The target is Peptidase M15A from Clostridiaceae: MNNIQISKNFKLKEFECSHGGSVVKLDSKLLEKLQLLRVKLNNPINITSGYRTLECNKRVGGSSNSYHMKGMAADIYSPGYTPTQIAKAAEEVGFTGIGTYSNFVHVDVRPNKYHFKGGY

The starting binder is an antibody Fv with heavy and light variable domains: VH: QVQLVQSGAEVKKPGASVKVSCKASGYTFTTGAMNWMRQAPGQGLEWMGWILPFNGDTTYADKFQGRVTFTLDTSISTAYMELSRLRSDDTAVYYCARKNEENGVGIYYWGQGTLVTVSS VL: DVVMTQSPLSLPVTLGQPASISCRSSQSLVFGKGKNWLHWYLQKPGQSPQLLIYLASKRASGVPDRFSGSGSGTDFTLKISRVEAEDVGVYYCMQSLQAPYTFGQGTKLEIK

In silico complex, binder last:
Amino acid sequence: MNNIQISKNFKLKEFECSHGGSVVKLDSKLLEKLQLLRVKLNNPINITSGYRTLECNKRVGGSSNSYHMKGMAADIYSPGYTPTQIAKAAEEVGFTGIGTYSNFVHVDVRPNKYHFKGGY
Amino acid sequence: QVQLVQSGAEVKKPGASVKVSCKASGYTFTTGAMNWMRQAPGQGLEWMGWILPFNGDTTYADKFQGRVTFTLDTSISTAYMELSRLRSDDTAVYYCARKNEENGVGIYYWGQGTLVTVSS
Amino acid sequence: DVVMTQSPLSLPVTLGQPASISCRSSQSLVFGKGKNWLHWYLQKPGQSPQLLIYLASKRASGVPDRFSGSGSGTDFTLKISRVEAEDVGVYYCMQSLQAPYTFGQGTKLEIK
Repeated sequence: MNNIQISKNFKLKEFECSHGGSVVKLDSKLLEKLQLLRVKLNNPINITSGYRTLECNKRVGGSSNSYHMKGMAADIYSPGYTPTQIAKAAEEVGFTGIGTYSNFVHVDVRPNKYHFKGGY
Repeated sequence: QVQLVQSGAEVKKPGASVKVSCKASGYTFTTGAMNWMRQAPGQGLEWMGWILPFNGDTTYADKFQGRVTFTLDTSISTAYMELSRLRSDDTAVYYCARKNEENGVGIYYWGQGTLVTVSS
Repeated sequence: DVVMTQSPLSLPVTLGQPASISCRSSQSLVFGKGKNWLHWYLQKPGQSPQLLIYLASKRASGVPDRFSGSGSGTDFTLKISRVEAEDVGVYYCMQSLQAPYTFGQGTKLEIK
């Protein structure tokens, strides 16, 4: 159903909530920045978490103010690049929210810059 | 069309250094990674590492750490590989290579190779 | 490091007959919803390597459909349904899941 190409390298289905059926919200700035990042890295971007419904966000222990619930965030990885390299490139294409984890990067298009290191 | 044109063959004595150039054309130089590989005569391919033209970050294979340096001149879309303290077992063909922009998977474009011969 | 092991290392084939090359990795190459980060290259005599197959099974642009790739996890196979004279060279599997990128030892295909 959401198997629709919405940019050169992304389909809407890639942003679906994991536990919310085919429900998806996607901010246009998130998609624009992800497409720019994809071109900059010249490497596939795997979206491990996109849009989260309220139920899905609670299930995974997400913040009540998560930008994933607004369709403004994605957790990503690109094989061969380190999370630090991905995060640096994400900043260069204009992501404002960037969280660097040991095996993925959180990116979002929040109003004000916020960079953090996640996980323990 | 994408082209990677490398500098010509070199003959060096043990203990010297060599610097191989790779001039790129036909794509936006600051996208993706420039990989460096080598192939000793009659042997298989070996990945030496990469440089990211968009920010200069490097990743070196452990075997070459401390002896190899990747650099760029973005004004002429050229990448360089310098290998120091050469040994006879550094005799090889050296390649620059990068992924296809369209799918970003698998290294698709290769330079013609540069033979470096290390002999006493 | 991920070790890539090819067999056979030498493959004499009669023109027009099928050929099969095996590649095994020391750890799983699966990442991202079942994708296998394994690629196949052909290096023809005197030439740079050329990409044949990416993500285990997808043919690169311009590669004839007599070439096919299969397998998952740690075991992969390249098949040529009917070997032609232009297929002579050394075949390499390569993983790009994690640095350092690593290649198999190569399989030299010859027409006997």

The site spans two stretches of the target. One runs from helical R38 through a loop to the strand residues N46 and I47. The other runs from Y77 through the P79 to T82 loop into a helix bearing Q85, K88, A89 and E92. Numbering is sequential along each chain; binder residues are marked heavy or light, and all others belong to the target. Every structure and outcome here is computed rather than measured.

The first step changes N to T at heavy position 103 in CDR-H3, where the backbone hydrogen bonds to target R38. The variant is predicted to engage the target about as tightly as the starting design, which remains the current lead. Threonine keeps the bond, and the backbone of heavy E101 also reaches R38. A contact made through the main chain plausibly depends little on the side chain.

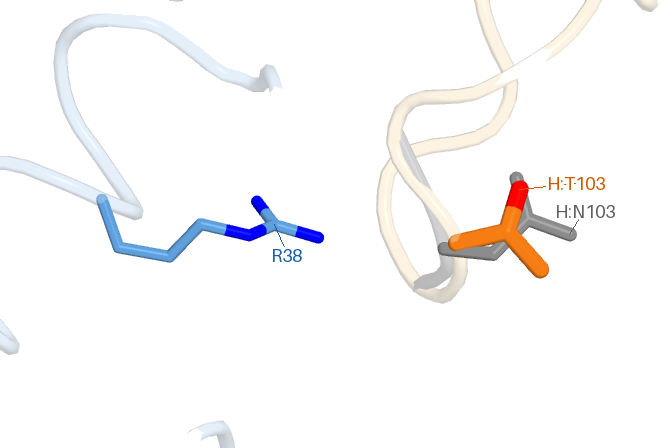
N to T at heavy position 103 beside target R38, with the old side chain gray, the new one orange and the target blue. The close-ups each come from a single predicted structure, whose polar contacts are dashed; only those that persist from model to model count as bonds in the text.

The next step changes L to H at light position 97, a CDR-L3 residue that grazes P79 and G80. Against the current lead, the prediction comes out worse. Histidine makes the same marginal contacts, so they do not explain the loss.

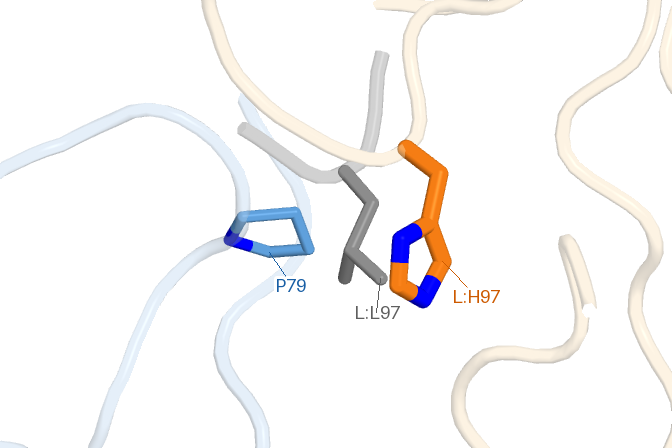
L to H at light position 97, with target P79.

Three heavy chain changes come together: G to R at position 32, W to F at position 50 and N to D at position 100. The glycine shares a backbone hydrogen bond with K40, the tryptophan rests against G80 and Y81, and the asparagine brushes N42. With these in place, the binder is predicted to fall far short of the current lead. It can no longer be placed reliably on the target. Arginine may crowd the close backbone approach, but the blame cannot be assigned to one change.

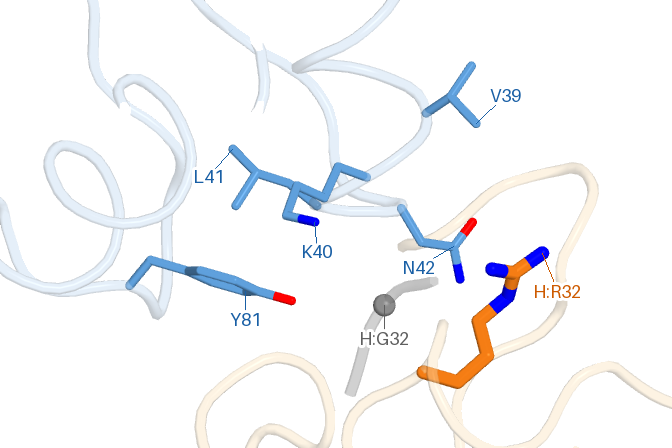
G to R at heavy position 32, with target V39, K40, L41, N42 and Y81.

In CDR-H1, A to Y at heavy position 33 replaces a small residue in slight contact with Y81. This is likely a large setback. No dependable binding arrangement emerges, perhaps because a space that accepts a methyl group cannot hold an aromatic ring.

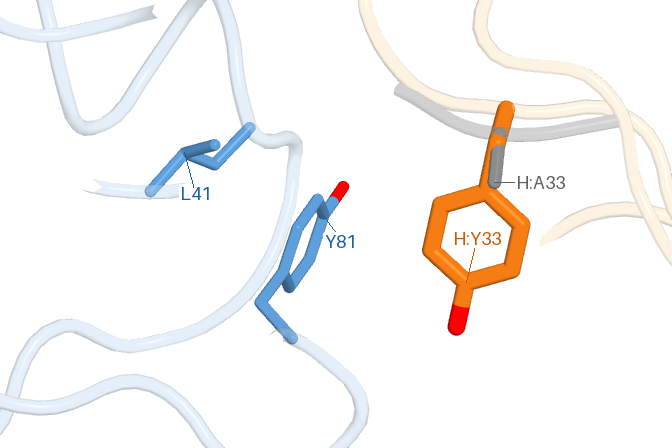
A to Y at heavy position 33, with target L41 and Y81.

In CDR-L1, F to D at light position 31 replaces a ring lying against N46, Y77 and P79. The expectation is that this strengthens binding, and the variant becomes the current lead. Aspartate hydrogen bonds to N46, while light K33 now settles against N46 and bonds to the backbone of I47. Heavy K99 loses its backbone bond to N42. The small acid probably suits this polar strand and helps position the nearby lysine.

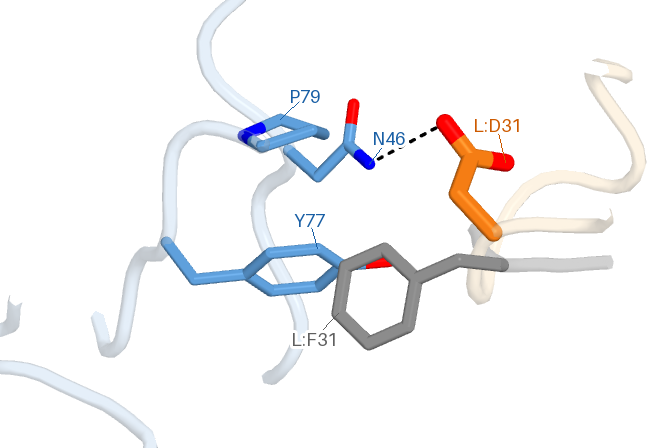
F to D at light position 31, with target N46, Y77 and P79.

The following step combines E to N at heavy position 101, K to T at light position 33 and W to I at light position 37. The glutamate skims N42, the lysine holds N46 and I47, and the tryptophan, a framework residue, covers P44 and P79. The modelled binder engages the target far less tightly than the current lead does. The asparagine still skims N42, and heavy K99 regains its backbone bond there. However, threonine keeps only the N46 packing, and isoleucine makes no lasting contact. The shorter light chain residues are the likely cause, though their shares cannot be separated.

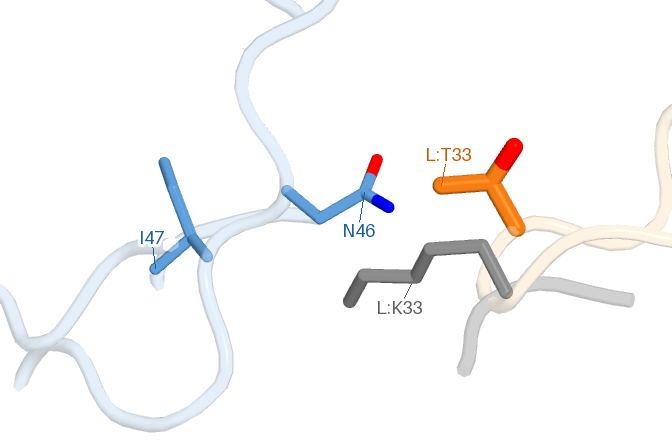
K to T at light position 33, with target N46 and I47.

G to A at heavy position 32 adds just a methyl group to the residue whose backbone pairs with that of K40. Set against the current lead, the computed result is far worse, and no convincing complex forms. As with the arginine variant, there may be no room for a side chain, or the loop may need a conformation that only glycine adopts easily.

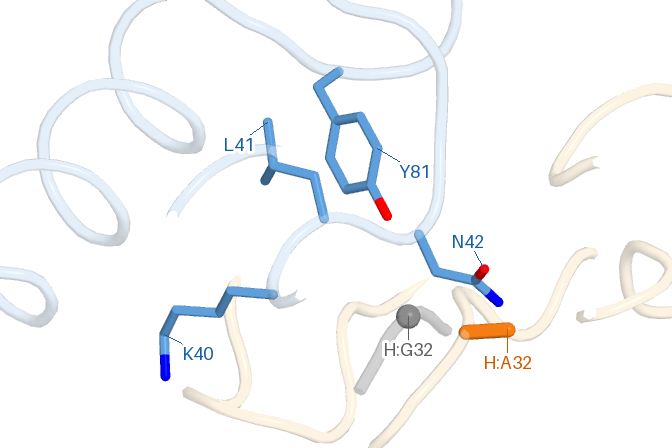
G to A at heavy position 32, with target K40, L41, N42 and Y81.

D to Y at light position 31 exchanges the aspartate bonded to N46 for a ring. With tyrosine in place, the binder is predicted to underperform the current lead. Like the original phenylalanine, it lies against N46, Y77 and P79, and heavy F54 gains contact with Y81, but light K33 lets go of N46 and I47. Either ring appears to be worth less than the polar network it displaces.

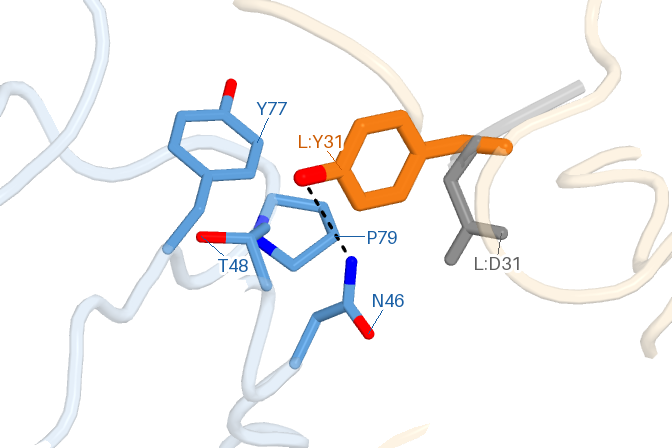
D to Y at light position 31, with target N46, T48, Y77 and P79.

In CDR-L3, S to R at light position 96 alters a residue at the fringe of P79 and G80. The change is likely a major setback. The binder's placement becomes uncertain, which suggests that a long, charged side chain does not fit beside this loop.

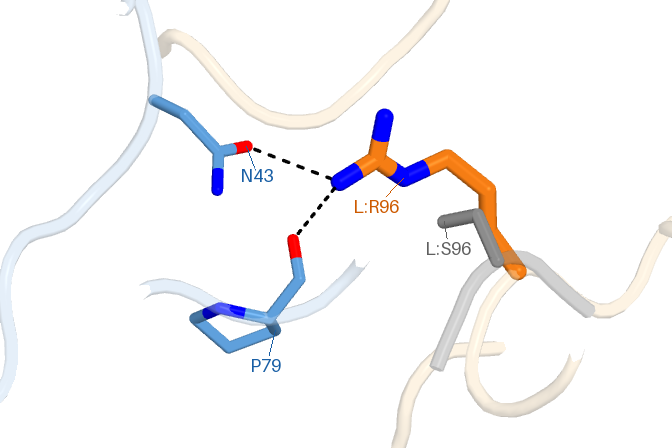
S to R at light position 96, with target N43 and P79.

W to F at light position 37 puts a smaller aromatic where tryptophan covers P44 and P79. This is expected to weaken binding relative to the current lead. Phenylalanine still meets both prolines, and heavy F54 adds contacts with L41 and Y81, so the contacts alone do not explain the result. The broader indole may cover the proline rings more fully, which also fits isoleucine's failure to hold them.

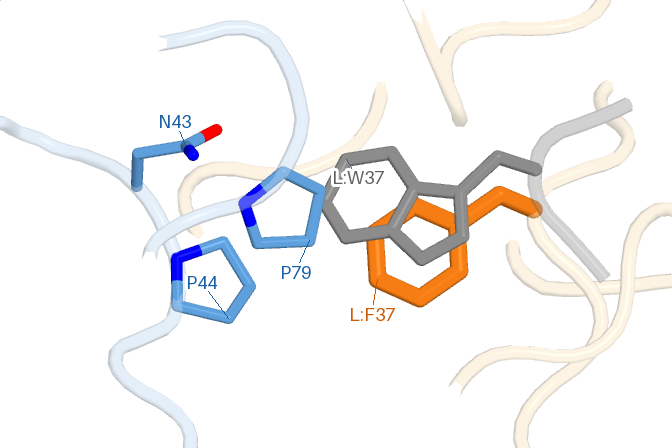
W to F at light position 37, with target N43, P44 and P79.

K to E at light position 33 reverses the charge of the residue that leans on N46 and bonds to the I47 backbone. The resulting binder is predicted to engage less tightly than the current lead. Glutamate retains the N46 packing, and heavy F54 reaches Y81, but the I47 bond disappears, as it does with threonine. Lysine probably supplies both the reach and the donor group that a backbone carbonyl requires.

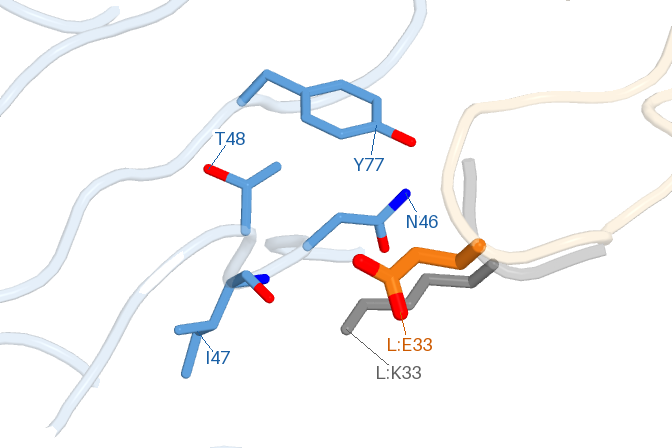
K to E at light position 33, with target N46, I47, T48 and Y77.

A to Q at light position 99 lengthens a CDR-L3 residue that has no consistent contact with the target. The computed comparison with the current lead comes out better, and the change is kept. Glutamine hydrogen bonds to Q85 and the backbone of G80. Packing appears between heavy N55 and E92, heavy D57 and K88, and light D31 and P79. Meanwhile heavy W50 leaves G80, heavy L52 leaves Q85, and heavy N103 loses its bond to R38. The gain plausibly comes from an amide spanning a gap that alanine cannot.

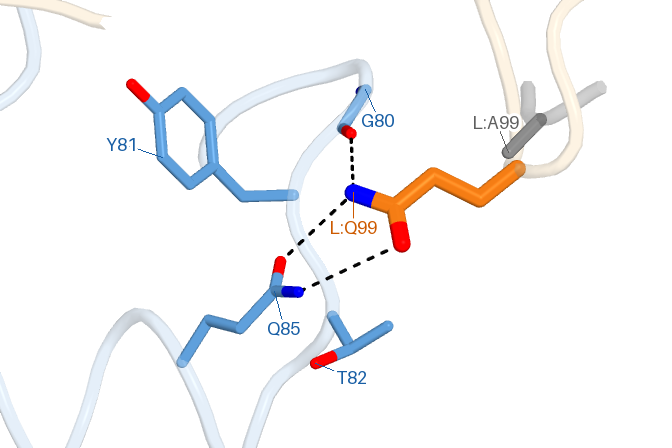
A to Q at light position 99, with target G80, Y81, T82 and Q85.

Another step joins P to T at heavy position 53, N to T at heavy position 103 and Y to F at light position 101. The proline has no stable target contact, the asparagine now only grazes R38, and the tyrosine both rests on G80 and bonds to its backbone. With all three in place, the binder is predicted to outperform the current lead, and it takes over. Neither threonine adds a contact, phenylalanine keeps the G80 packing without the bond, and heavy L52 returns to Q85. A subtle adjustment of the loops is possible, but the contacts give no clear explanation and no single change can take the credit.

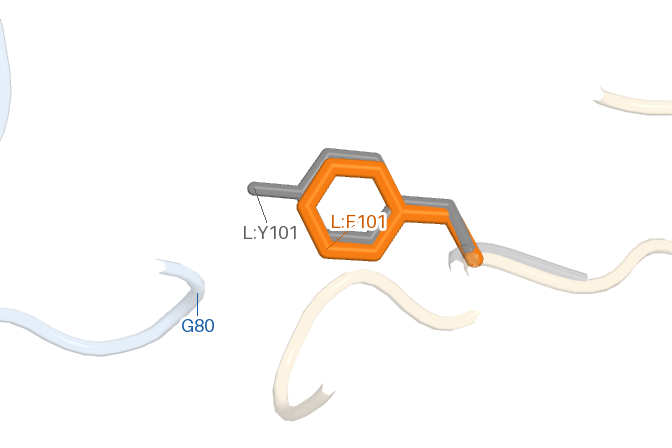
Y to F at light position 101, with target G80.

Q to V at light position 99 substitutes a branched hydrocarbon for the amide bonded to G80 and Q85. This is likely a setback from the current lead. Valine touches G80 but forms neither bond. Heavy N55 loses E92 and heavy D57 loses its packing against K88, although heavy T31, heavy F54 and heavy K99 gain contacts with V39, Y81 and N42, respectively. Together with alanine, valine suggests that this position needs length and polarity.

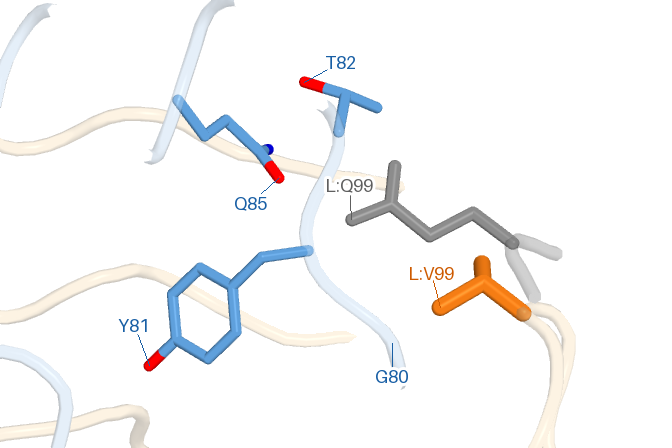
Q to V at light position 99, with target G80, Y81, T82 and Q85.

The heavy chain next receives D to Y at position 57, R to L at position 98 and G to N at position 104. The aspartate forms a salt bridge with K88, the arginine brushes N42, and the glycine lies lightly along R38, N42, N43 and P44. The expectation is that this set greatly weakens binding relative to the current lead. Tyrosine meets Q85 instead of K88, leucine has no settled contact, and asparagine presses against R38 and N42. Heavy Y27 and heavy K99 gain bonds to N42, and heavy T31 meets V39, but heavy L52 loses Q85, heavy F54 loses L41 and light D31 loses its N46 bond. The missing salt bridge and a shifted fit may both contribute, though neither is tested alone.

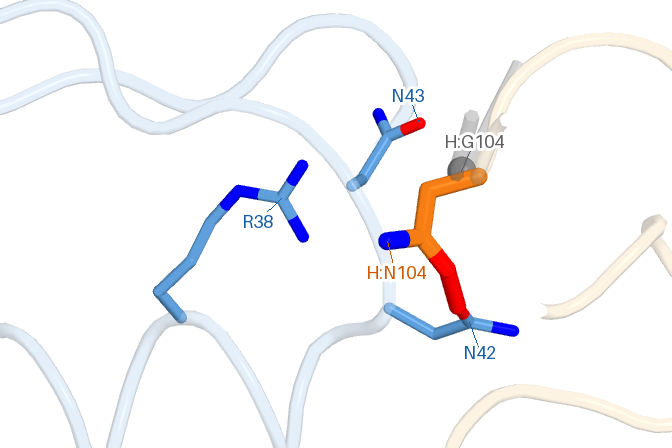
G to N at heavy position 104, with target R38, N42 and N43.

The best design overall carries F to D at light position 31, A to Q at light position 99, Y to F at light position 101, P to T at heavy position 53 and N to T at heavy position 103. It is predicted to bind far better than the start, with a confidently modelled interface.

Its sequence is: VH: QVQLVQSGAEVKKPGASVKVSCKASGYTFTTGAMNWMRQAPGQGLEWMGWILTFNGDTTYADKFQGRVTFTLDTSISTAYMELSRLRSDDTAVYYCARKNEETGVGIYYWGQGTLVTVSS VL: DVVMTQSPLSLPVTLGQPASISCRSSQSLVDGKGKNWLHWYLQKPGQSPQLLIYLASKRASGVPDRFSGSGSGTDFTLKISRVEAEDVGVYYCMQSLQQPFTFGQGTKLEIK

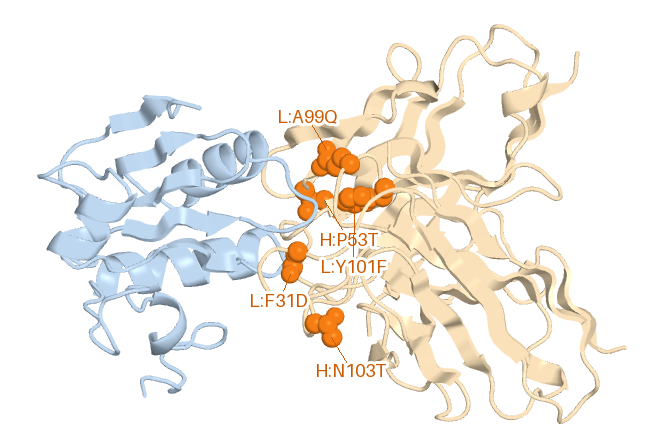
The final complex, with the target pale blue, the binder pale orange and the side chains that differ from the start as orange spheres.

For this target, the predictions favor polar side chains that reach exposed amides and backbone: aspartate at light 31 and lysine at light 33 for N46 and I47, and glutamine at light 99 for G80 and Q85. They also favor a broad tryptophan at light 37 over P44 and P79, and glycine at heavy 32 against the K40 backbone. The best model has hydrophobic packing from heavy W50, heavy L52, heavy F54, heavy V105 and light F101, a salt bridge from heavy D57 to K88, and hydrogen bonds from heavy N55, heavy T59 and heavy K99, although none of these is varied alone. The predictions disfavor bulky residues at heavy 33 and light 96, even a methyl group at heavy 32, aromatic rings at light 31, an acid at light 33, histidine at light 97 and short nonpolar side chains at light 99.